Scientist: The target is a methyltransferase from Eubacteriales, possibly just one domain of it: MIMSDKIEIKLYVPTIDAKYDVLIPKNKRIYVVIDLLVRAINEFSGGYYKPKDLPNLYDKNSAKQIDYNLKVMESTIKNGTELILL

The starting minibinder is: DNEEEIERLTEQLLNLIRGAAEDYYSEDREEEDLQLQAKVIQKVARELREAMKEAGYSEEEQEEAVKEAFKEVEKKVPEAVEELKERLEKAKQ

A model of the two together, with the target as the first chain:
């Protein structure tokens, strides 16, 4: 698969106190990206991470929630952006 | 504080419904994404109702707020909103 549409972010997941460097697609809306992250973290954690509802994504530095409806490329997220999934 | 949260959730709900209408006509649309979008709309609608409940709004006022968000988009793009409503019914299952 072609990897040209991905960016790398630094993700903190407070509920399991885990940090990840992950690739996310630029051309998908944030709610799709959150779903992808939940699935990946569930796998990385051996099934331990199972949020009841779709979590929110926050910019670590600004503490602002990133709008579910934006595409990644329309948001402030860039390579190396630090995010919180809660 | 409660009224600010209600306003934010209302805007979020409206923008999600608008995004669903936009994506319905997109050549890049993927069925899995559209179905997930419906589930997210249900989540935000539920959160709006809860915020209104905590602020003292009746169940009727809660339902009307959600309906009004759909109605605003339906005026412009009725076919897309009809499809979204079908996906919302499927998401309940």
């Amino acid at each position: 698969m072609i990897m040209s549409d991905k960016i790398e972010i630094k993700l903190y997941v407070p509920t399991i106190d885990a940090k990840y460097d992950v690739l996310i697609p630029k051309n998908k809306r944030i709610y799709v990206v959150i779903d992808l992250l939940v699935r990946a973290i569930n796998e990385f954690s051996g099934g331990y991470y199972k949020p009841k509802d779709l979590p929110n994504l926050y910019d670590k530095n600004s503490a602002k929630q990133i709008d579910y409806n934006l595409k990644v490329m329309e948001s402030t997220i860039k390579n190396g952006t630090e995010l919180i999934l809660l | 504080d409660n009224e600010e949260e209600i306003e934010r959730l209302t805007e979020q709900l409206l923008n999600l419904i608008r995004g669903a209408a936009e994506d319905y006509y997109s050549e890049d649309r993927e069925e899995e994404d559209l179905q997930l979008q419906a589930k997210v709309i249900q989540k935000v609608a539920r959160e709006l109702r809860e915020a209104m409940k905590e602020a003292g709004y009746s169940e009727e006022e809660q339902e009307e707020a959600v309906k009004e968000a759909f109605k605003e988009v339906e005026k412009k793009v009725p076919e897309a909103v009809e499809e979204l409503k079908e996906r919302l019914e499927k998401a309940k299952q």

All structures and changes in binding here are computed predictions, unconfirmed by measurement.

Does Asp33Val/Leu36Gln strengthen the binder's hold on the target?

Colleague: No, predicted binding stays roughly where it was. In the binder's second helix, Val33 keeps the contact with target Val32 but gives up a salt bridge to target Lys28, as does binder Glu30. Gln36 leaves target Val32, stays against Tyr31 and adds a hydrogen bond to Asp35. Binder Leu16 and Val40 also gain packing, so gains may offset losses. The starting design remains the running best.

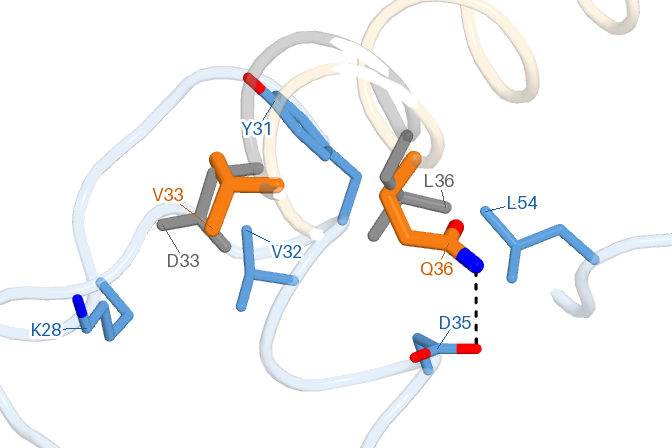
Asp33Val/Leu36Gln near target Lys28, Tyr31, Val32 and Asp35, with old side chains gray, new ones orange and target residues blue. The close-ups each come from a single predicted structure, whose polar contacts are dashed; the text counts only contacts that most of the models share.

Scientist: Would ordering Leu16His/Asp23Tyr give me a better binder?

Colleague: No, a far worse one is predicted. In the first helix, Leu16 rests against target Asn69 and Asp23 pairs with target Arg29. The variant cannot be reliably placed on the target, so its contacts are unknown. Losing either the nonpolar side chain or the negative charge could be responsible.

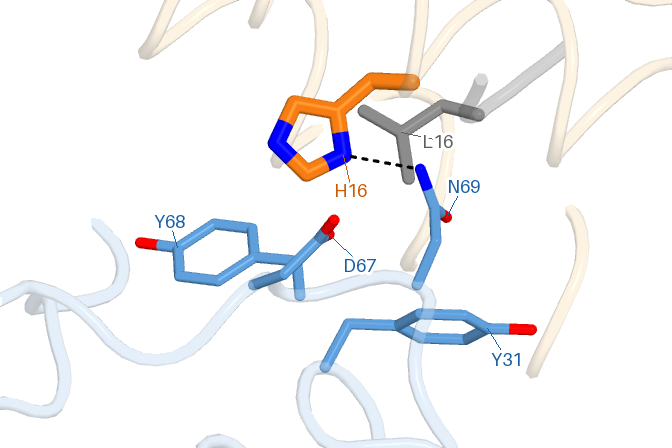
Leu16His beside target Tyr31, Asp67, Tyr68 and Asn69.

Scientist: Does binding get worse or better with Gln12Met/Val40Ala?

Colleague: Better, the predictions say, and this becomes the running best. Met12 grazes target Gln65 and Tyr68, as glutamine does, and also reaches Asp67. Ala40 keeps valine's contacts with target Tyr31 and Tyr68, and binder Leu16 now meets both rings. A smaller residue at 40 may let the helices settle closer, though either substitution could supply the gain.

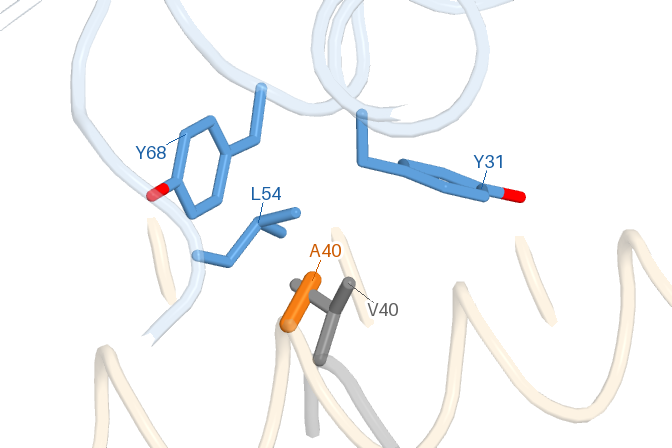
Val40Ala with target Tyr31, Leu54 and Tyr68.

Scientist: Hypothetically, would Gln37Ile make this binder worse or better?

Colleague: Far worse, by prediction. Gln37, in the second helix, both lies against target Tyr31 and hydrogen-bonds to it. With isoleucine, no dependable bound arrangement emerges. Its branched, nonpolar side chain cannot make that hydrogen bond, which plausibly explains the decline.

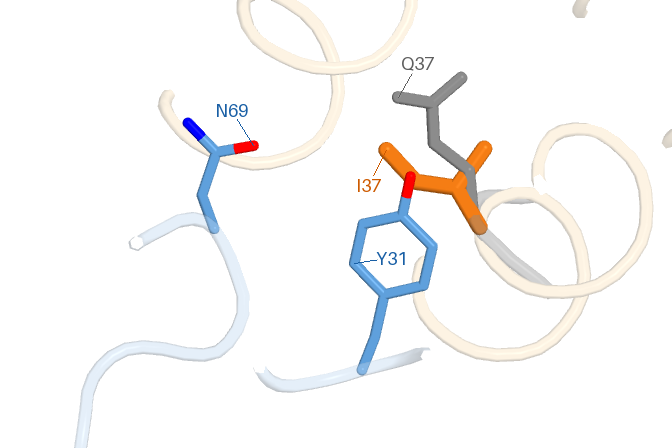
Gln37Ile near target Tyr31 and Asn69.

Scientist: Tighter or looser binding after Met12Trp/Leu36His/Gln37Val?

Colleague: Much looser, as computed, with no trustworthy placement on the target. Tryptophan adds bulk at a light contact, histidine puts a polar ring where Leu36 meets target Tyr31, Val32 and Asp35, and valine removes the amide that bonds to Tyr31. That last loss may suffice, but this trial cannot separate the three.

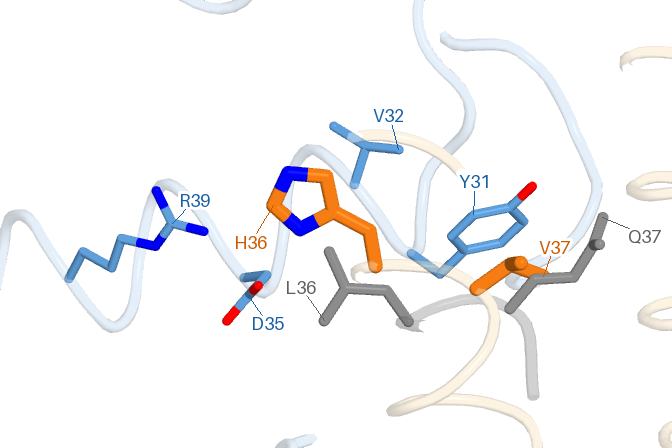
Leu36His/Gln37Val with target Tyr31, Val32, Asp35 and Arg39.

Scientist: If we introduce Leu16Val/Glu22Arg/Leu36Val, should we expect improvement?

Colleague: No, expect a steep decline. Both leucines that touch target Tyr31 are shortened, and Glu22's salt bridge partner, target Arg29, is offered a like charge. Poorer packing and repulsion are reasonable suspects, although the modelled complex is too uncertain to show either.

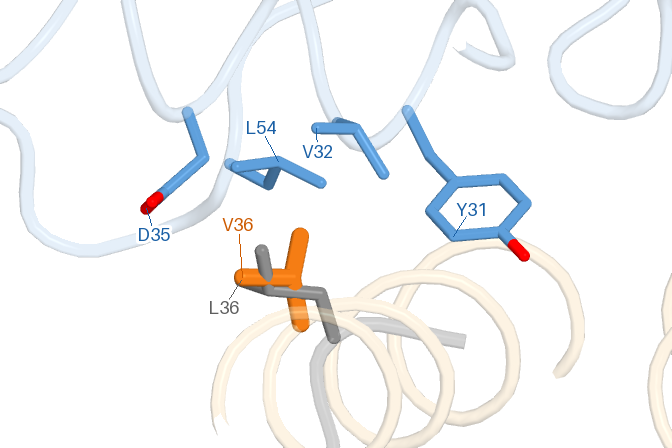
Leu36Val among target Tyr31, Val32, Asp35 and Leu54.

Scientist: Does Gln37Leu/Arg46Glu strengthen the binder's hold?

Colleague: No, predicted binding gets much weaker. Leu37 still touches target Tyr31, but without the hydrogen bond. Farther along the second helix, Glu46 loses arginine's salt bridge to target Asp53, and binder Lys43 loses its contact with that aspartate and its hydrogen bond to target Tyr68. Nonpolar contact apparently cannot make up for these combined losses.

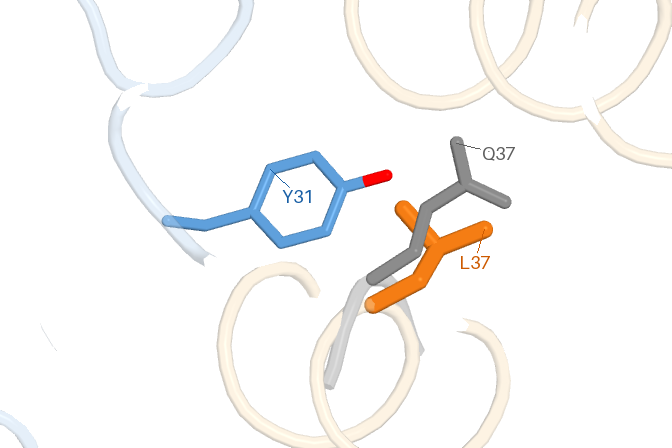
Gln37Leu beside target Tyr31.

Scientist: Would ordering Leu16Glu/Val44Thr give me a better binder than I have now?

Colleague: No, expect a far worse one. In the running best, Leu16 lies against target Tyr31, Tyr68 and Asn69, and Val44 against Tyr68. The variant has no reliable docked structure, but burying a charge and a hydroxyl against this aromatic patch would probably be costly, since both must shed water.

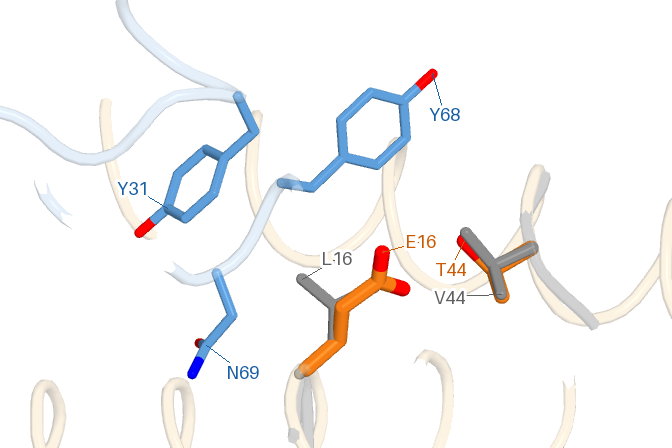
Leu16Glu/Val44Thr with target Tyr31, Tyr68 and Asn69.

Scientist: Can you tell me whether binding gets worse or better with Gly19Ala/Gln37Met?

Colleague: Much worse, according to the prediction. Gly19, in the first helix, only brushes target Arg29 and Asn69, whereas alanine presses against Arg29. Met37 keeps contact with target Tyr31 but loses the hydrogen bond. Binder Asp33 gains a backbone hydrogen bond with that tyrosine, yet binder Leu16 parts from it, and binder Asn15 loses its backbone bond with target Asn69. This suggests the binder sits differently.

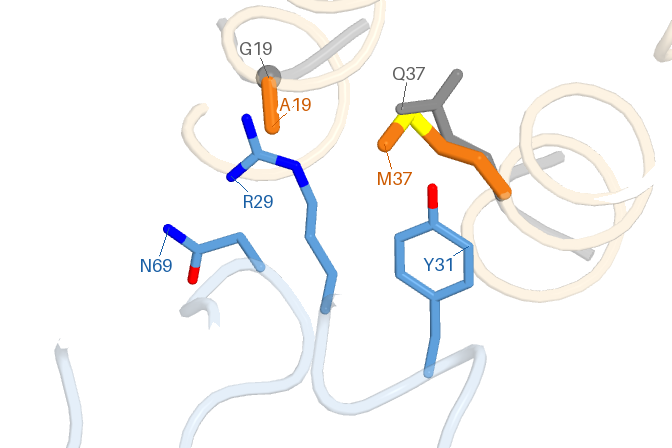
Gly19Ala/Gln37Met with target Arg29, Tyr31 and Asn69.

Scientist: Would Arg29Gln, on the binder, make it worse or better?

Colleague: Neither, as modelled, so it is not kept. This loop position has no lasting target contact with either side chain. Neighbouring Glu30 loses its salt bridge to target Lys28, which suggests that pairing matters little.

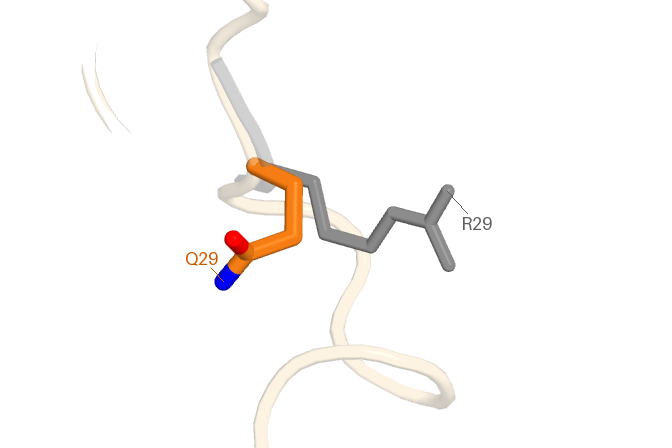
Arg29Gln in the binder, with no target residue close enough to draw.

Scientist: Tighter or looser after Glu32Lys/Val44Thr?

Colleague: Looser, by prediction. Binder Glu32 sits near the like charge of target Asp35 but forms a salt bridge with target Arg39; lysine holds on to neither. Thr44 only skims target Tyr68, where valine packs against it. Either loss in the second helix could outweigh the relief from repulsion.

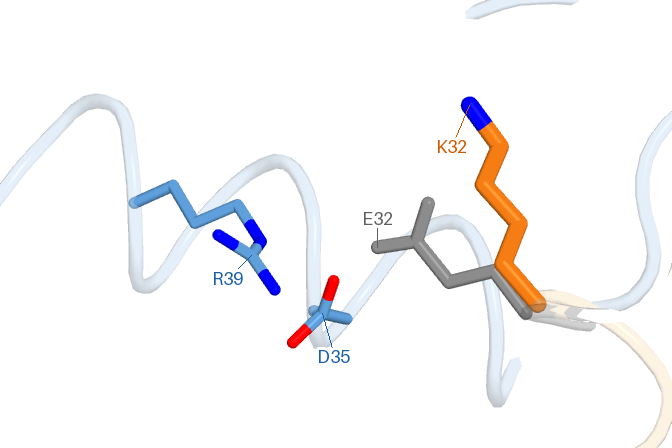
Glu32Lys near target Asp35 and Arg39.

Scientist: If we introduce Asp33Glu, should we expect the binder to improve?

Colleague: Yes, improvement is expected, and it joins the running best. Glu33 keeps the salt bridge to target Lys28 and the contact with target Val32, while binder Glu30 loses its bridge to that lysine. The longer side chain may reach the charge more comfortably, but the contacts alone do not explain the gain.

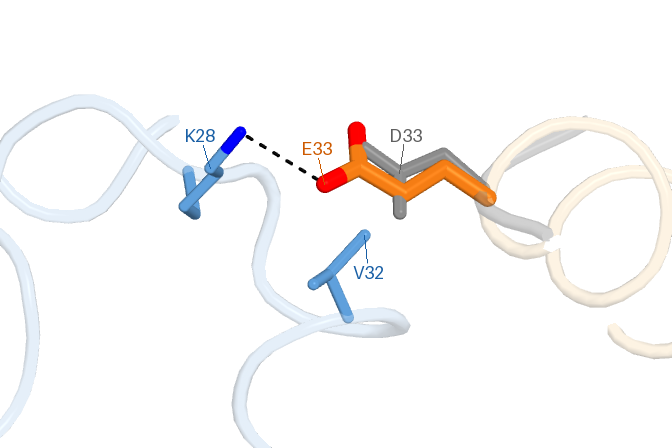
Asp33Glu beside target Lys28 and Val32.

Scientist: Does Gln35Arg/Ala45Ser/Val77Ala strengthen the hold on the target?

Colleague: Yes, it strengthens predicted binding, and all three carry forward. Binder positions 45, in the second helix, and 77, in a loop, make no persistent target contact before or after. Position 35 goes from no stable contact to placing a positive charge near target Arg39, which is ordinarily unfavorable. The contacts leave this result unexplained.

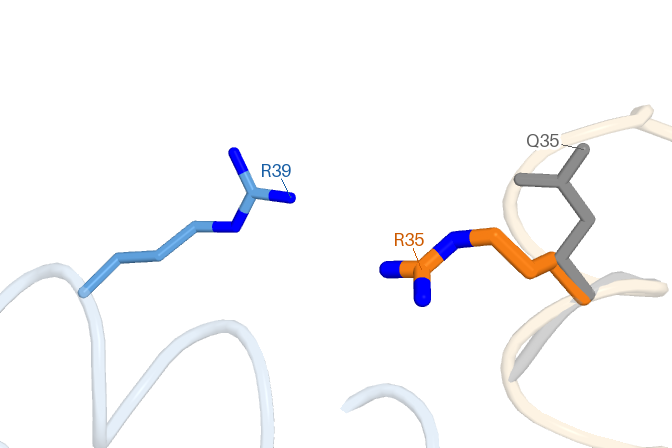
Gln35Arg near target Arg39.

Scientist: Would ordering Gly19Ala/Gln37Met on this running best give me a better binder?

Colleague: No, a far worse one is again predicted, now without a credible bound structure. The pair adds a methyl group near target Arg29 and removes the hydrogen bond to target Tyr31, and the intervening substitutions apparently do not compensate.

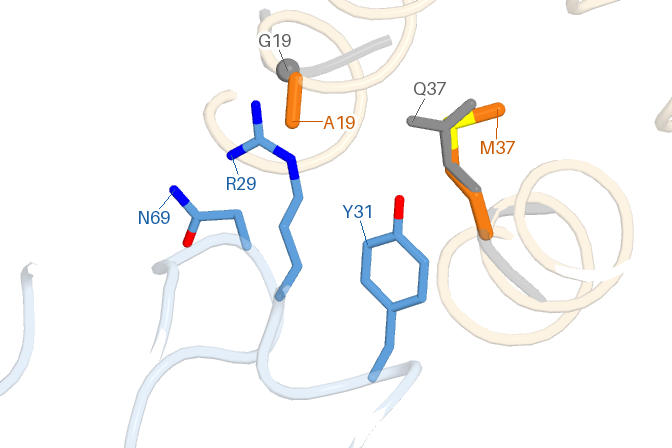
Gly19Ala/Gln37Met near target Arg29, Tyr31 and Asn69.

Scientist: Does binding get worse or better with Glu22Asp/Glu47Asp?

Colleague: Better, as computed, making this the running best. Both side chains shorten and keep their charge. Asp22 gives up the salt bridge to target Arg29, while position 47 still just grazes target Asn56. Binder Lys43 also loses hydrogen bonds to target Tyr68 and the backbone of target Leu54. These losses do not account for a gain, but they suggest those bonds are dispensable.

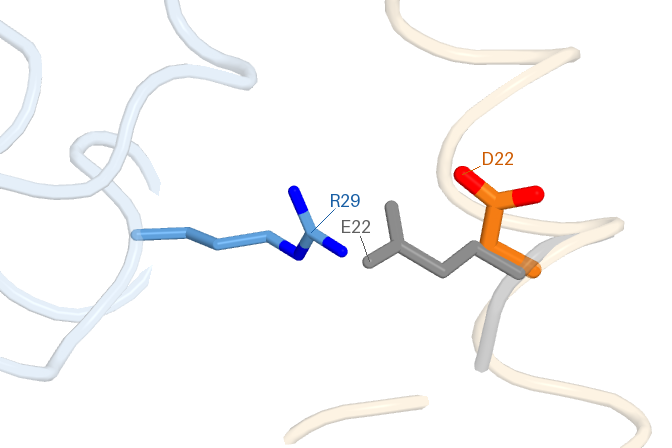
Glu22Asp near target Arg29.

Scientist: Hypothetically, would Arg8Glu/Met12Asn/Lys43Leu make binding worse or better?

Colleague: Far worse, in the prediction. In the first helix, Glu8 loses arginine's hydrogen bond to target Gln65. Met12 by now nestles against target Gln65, Asp67 and Tyr68, whereas asparagine scarcely reaches Asp67. Leu43 stays against target Asp53 but lacks lysine's contact with Leu54 and hydrogen bond to Asn56. Losses on both helices may contribute.

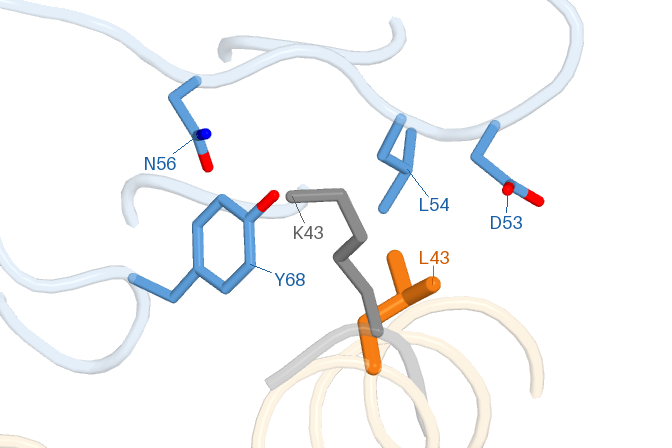
Lys43Leu with target Asp53, Leu54, Asn56 and Tyr68.

Scientist: Tighter or looser after Ala40Leu?

Colleague: Much looser, as modelled. Leucine still touches target Tyr31 and Tyr68, but binder Met12 loses its packing against target Gln65 and Asp67, and binder Leu16 comes off Tyr31. The larger side chain probably props the surfaces apart, which fits the earlier gain when alanine replaces valine alongside Gln12Met.

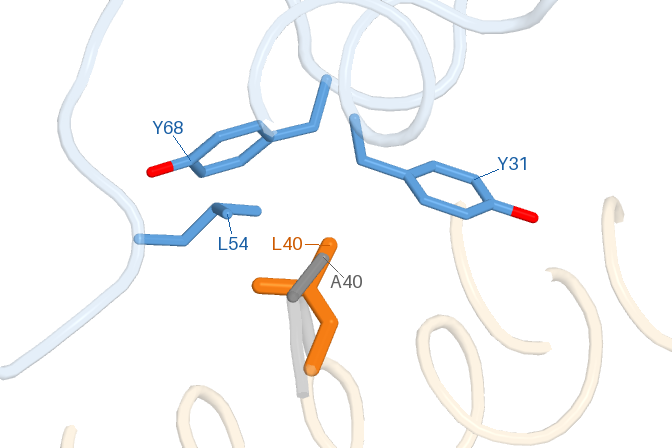
Ala40Leu with target Tyr31, Leu54 and Tyr68.

Scientist: Which design is best overall?

Colleague: The one carrying Gln12Met/Glu22Asp/Asp33Glu/Gln35Arg/Val40Ala/Ala45Ser/Glu47Asp/Val77Ala. It is predicted to bind far better than the start, and its interface is modelled with confidence. Its sequence is: DNEEEIERLTEMLLNLIRGAADDYYSEDREEEELRLQAKAIQKVSRDLREAMKEAGYSEEEQEEAVKEAFKEVEKKAPEAVEELKERLEKAKQ

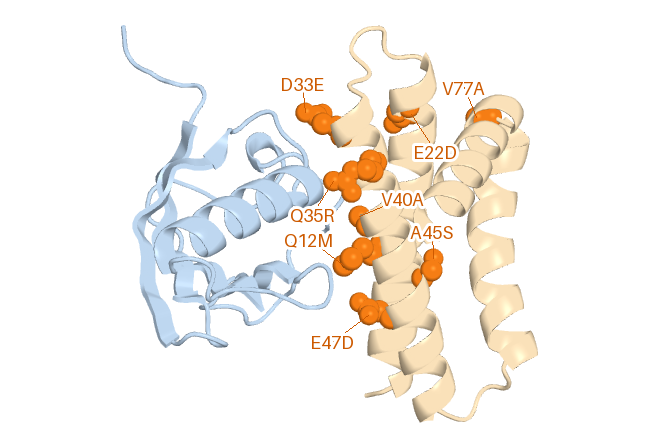
The whole final complex, with the target pale blue, the binder pale orange and side chains that differ from the start as orange spheres.

Scientist: What does this target want from a binder?

Colleague: The predictions favor a close fit around target Tyr31 and Tyr68. On the binder, that means glutamine at 37 to hydrogen-bond with Tyr31 and a small residue at 40, the two preferences backed by large declines from single substitutions. Nonpolar Met12, Leu16, Leu36 and Val44 complete the patch, though their evidence comes from combined substitutions, and glutamine at 36 is tolerated alongside Asp33Val.

Around that patch, the predictions favor glutamate over aspartate at binder position 33, facing target Lys28. The best design also keeps salt bridges from binder Asp23, Glu32 and Arg46 to target Arg29, Arg39 and Asp53, respectively, and hydrogen bonds from binder Arg8, Asn15 and Lys43. The salt bridges from binder positions 22 and 30 appear expendable.

They argue against a nonpolar residue at 37 or bulk at 40 and, less directly, against polar residues at 16 or 44 and charge reversals at 8, 22, 32 or 46.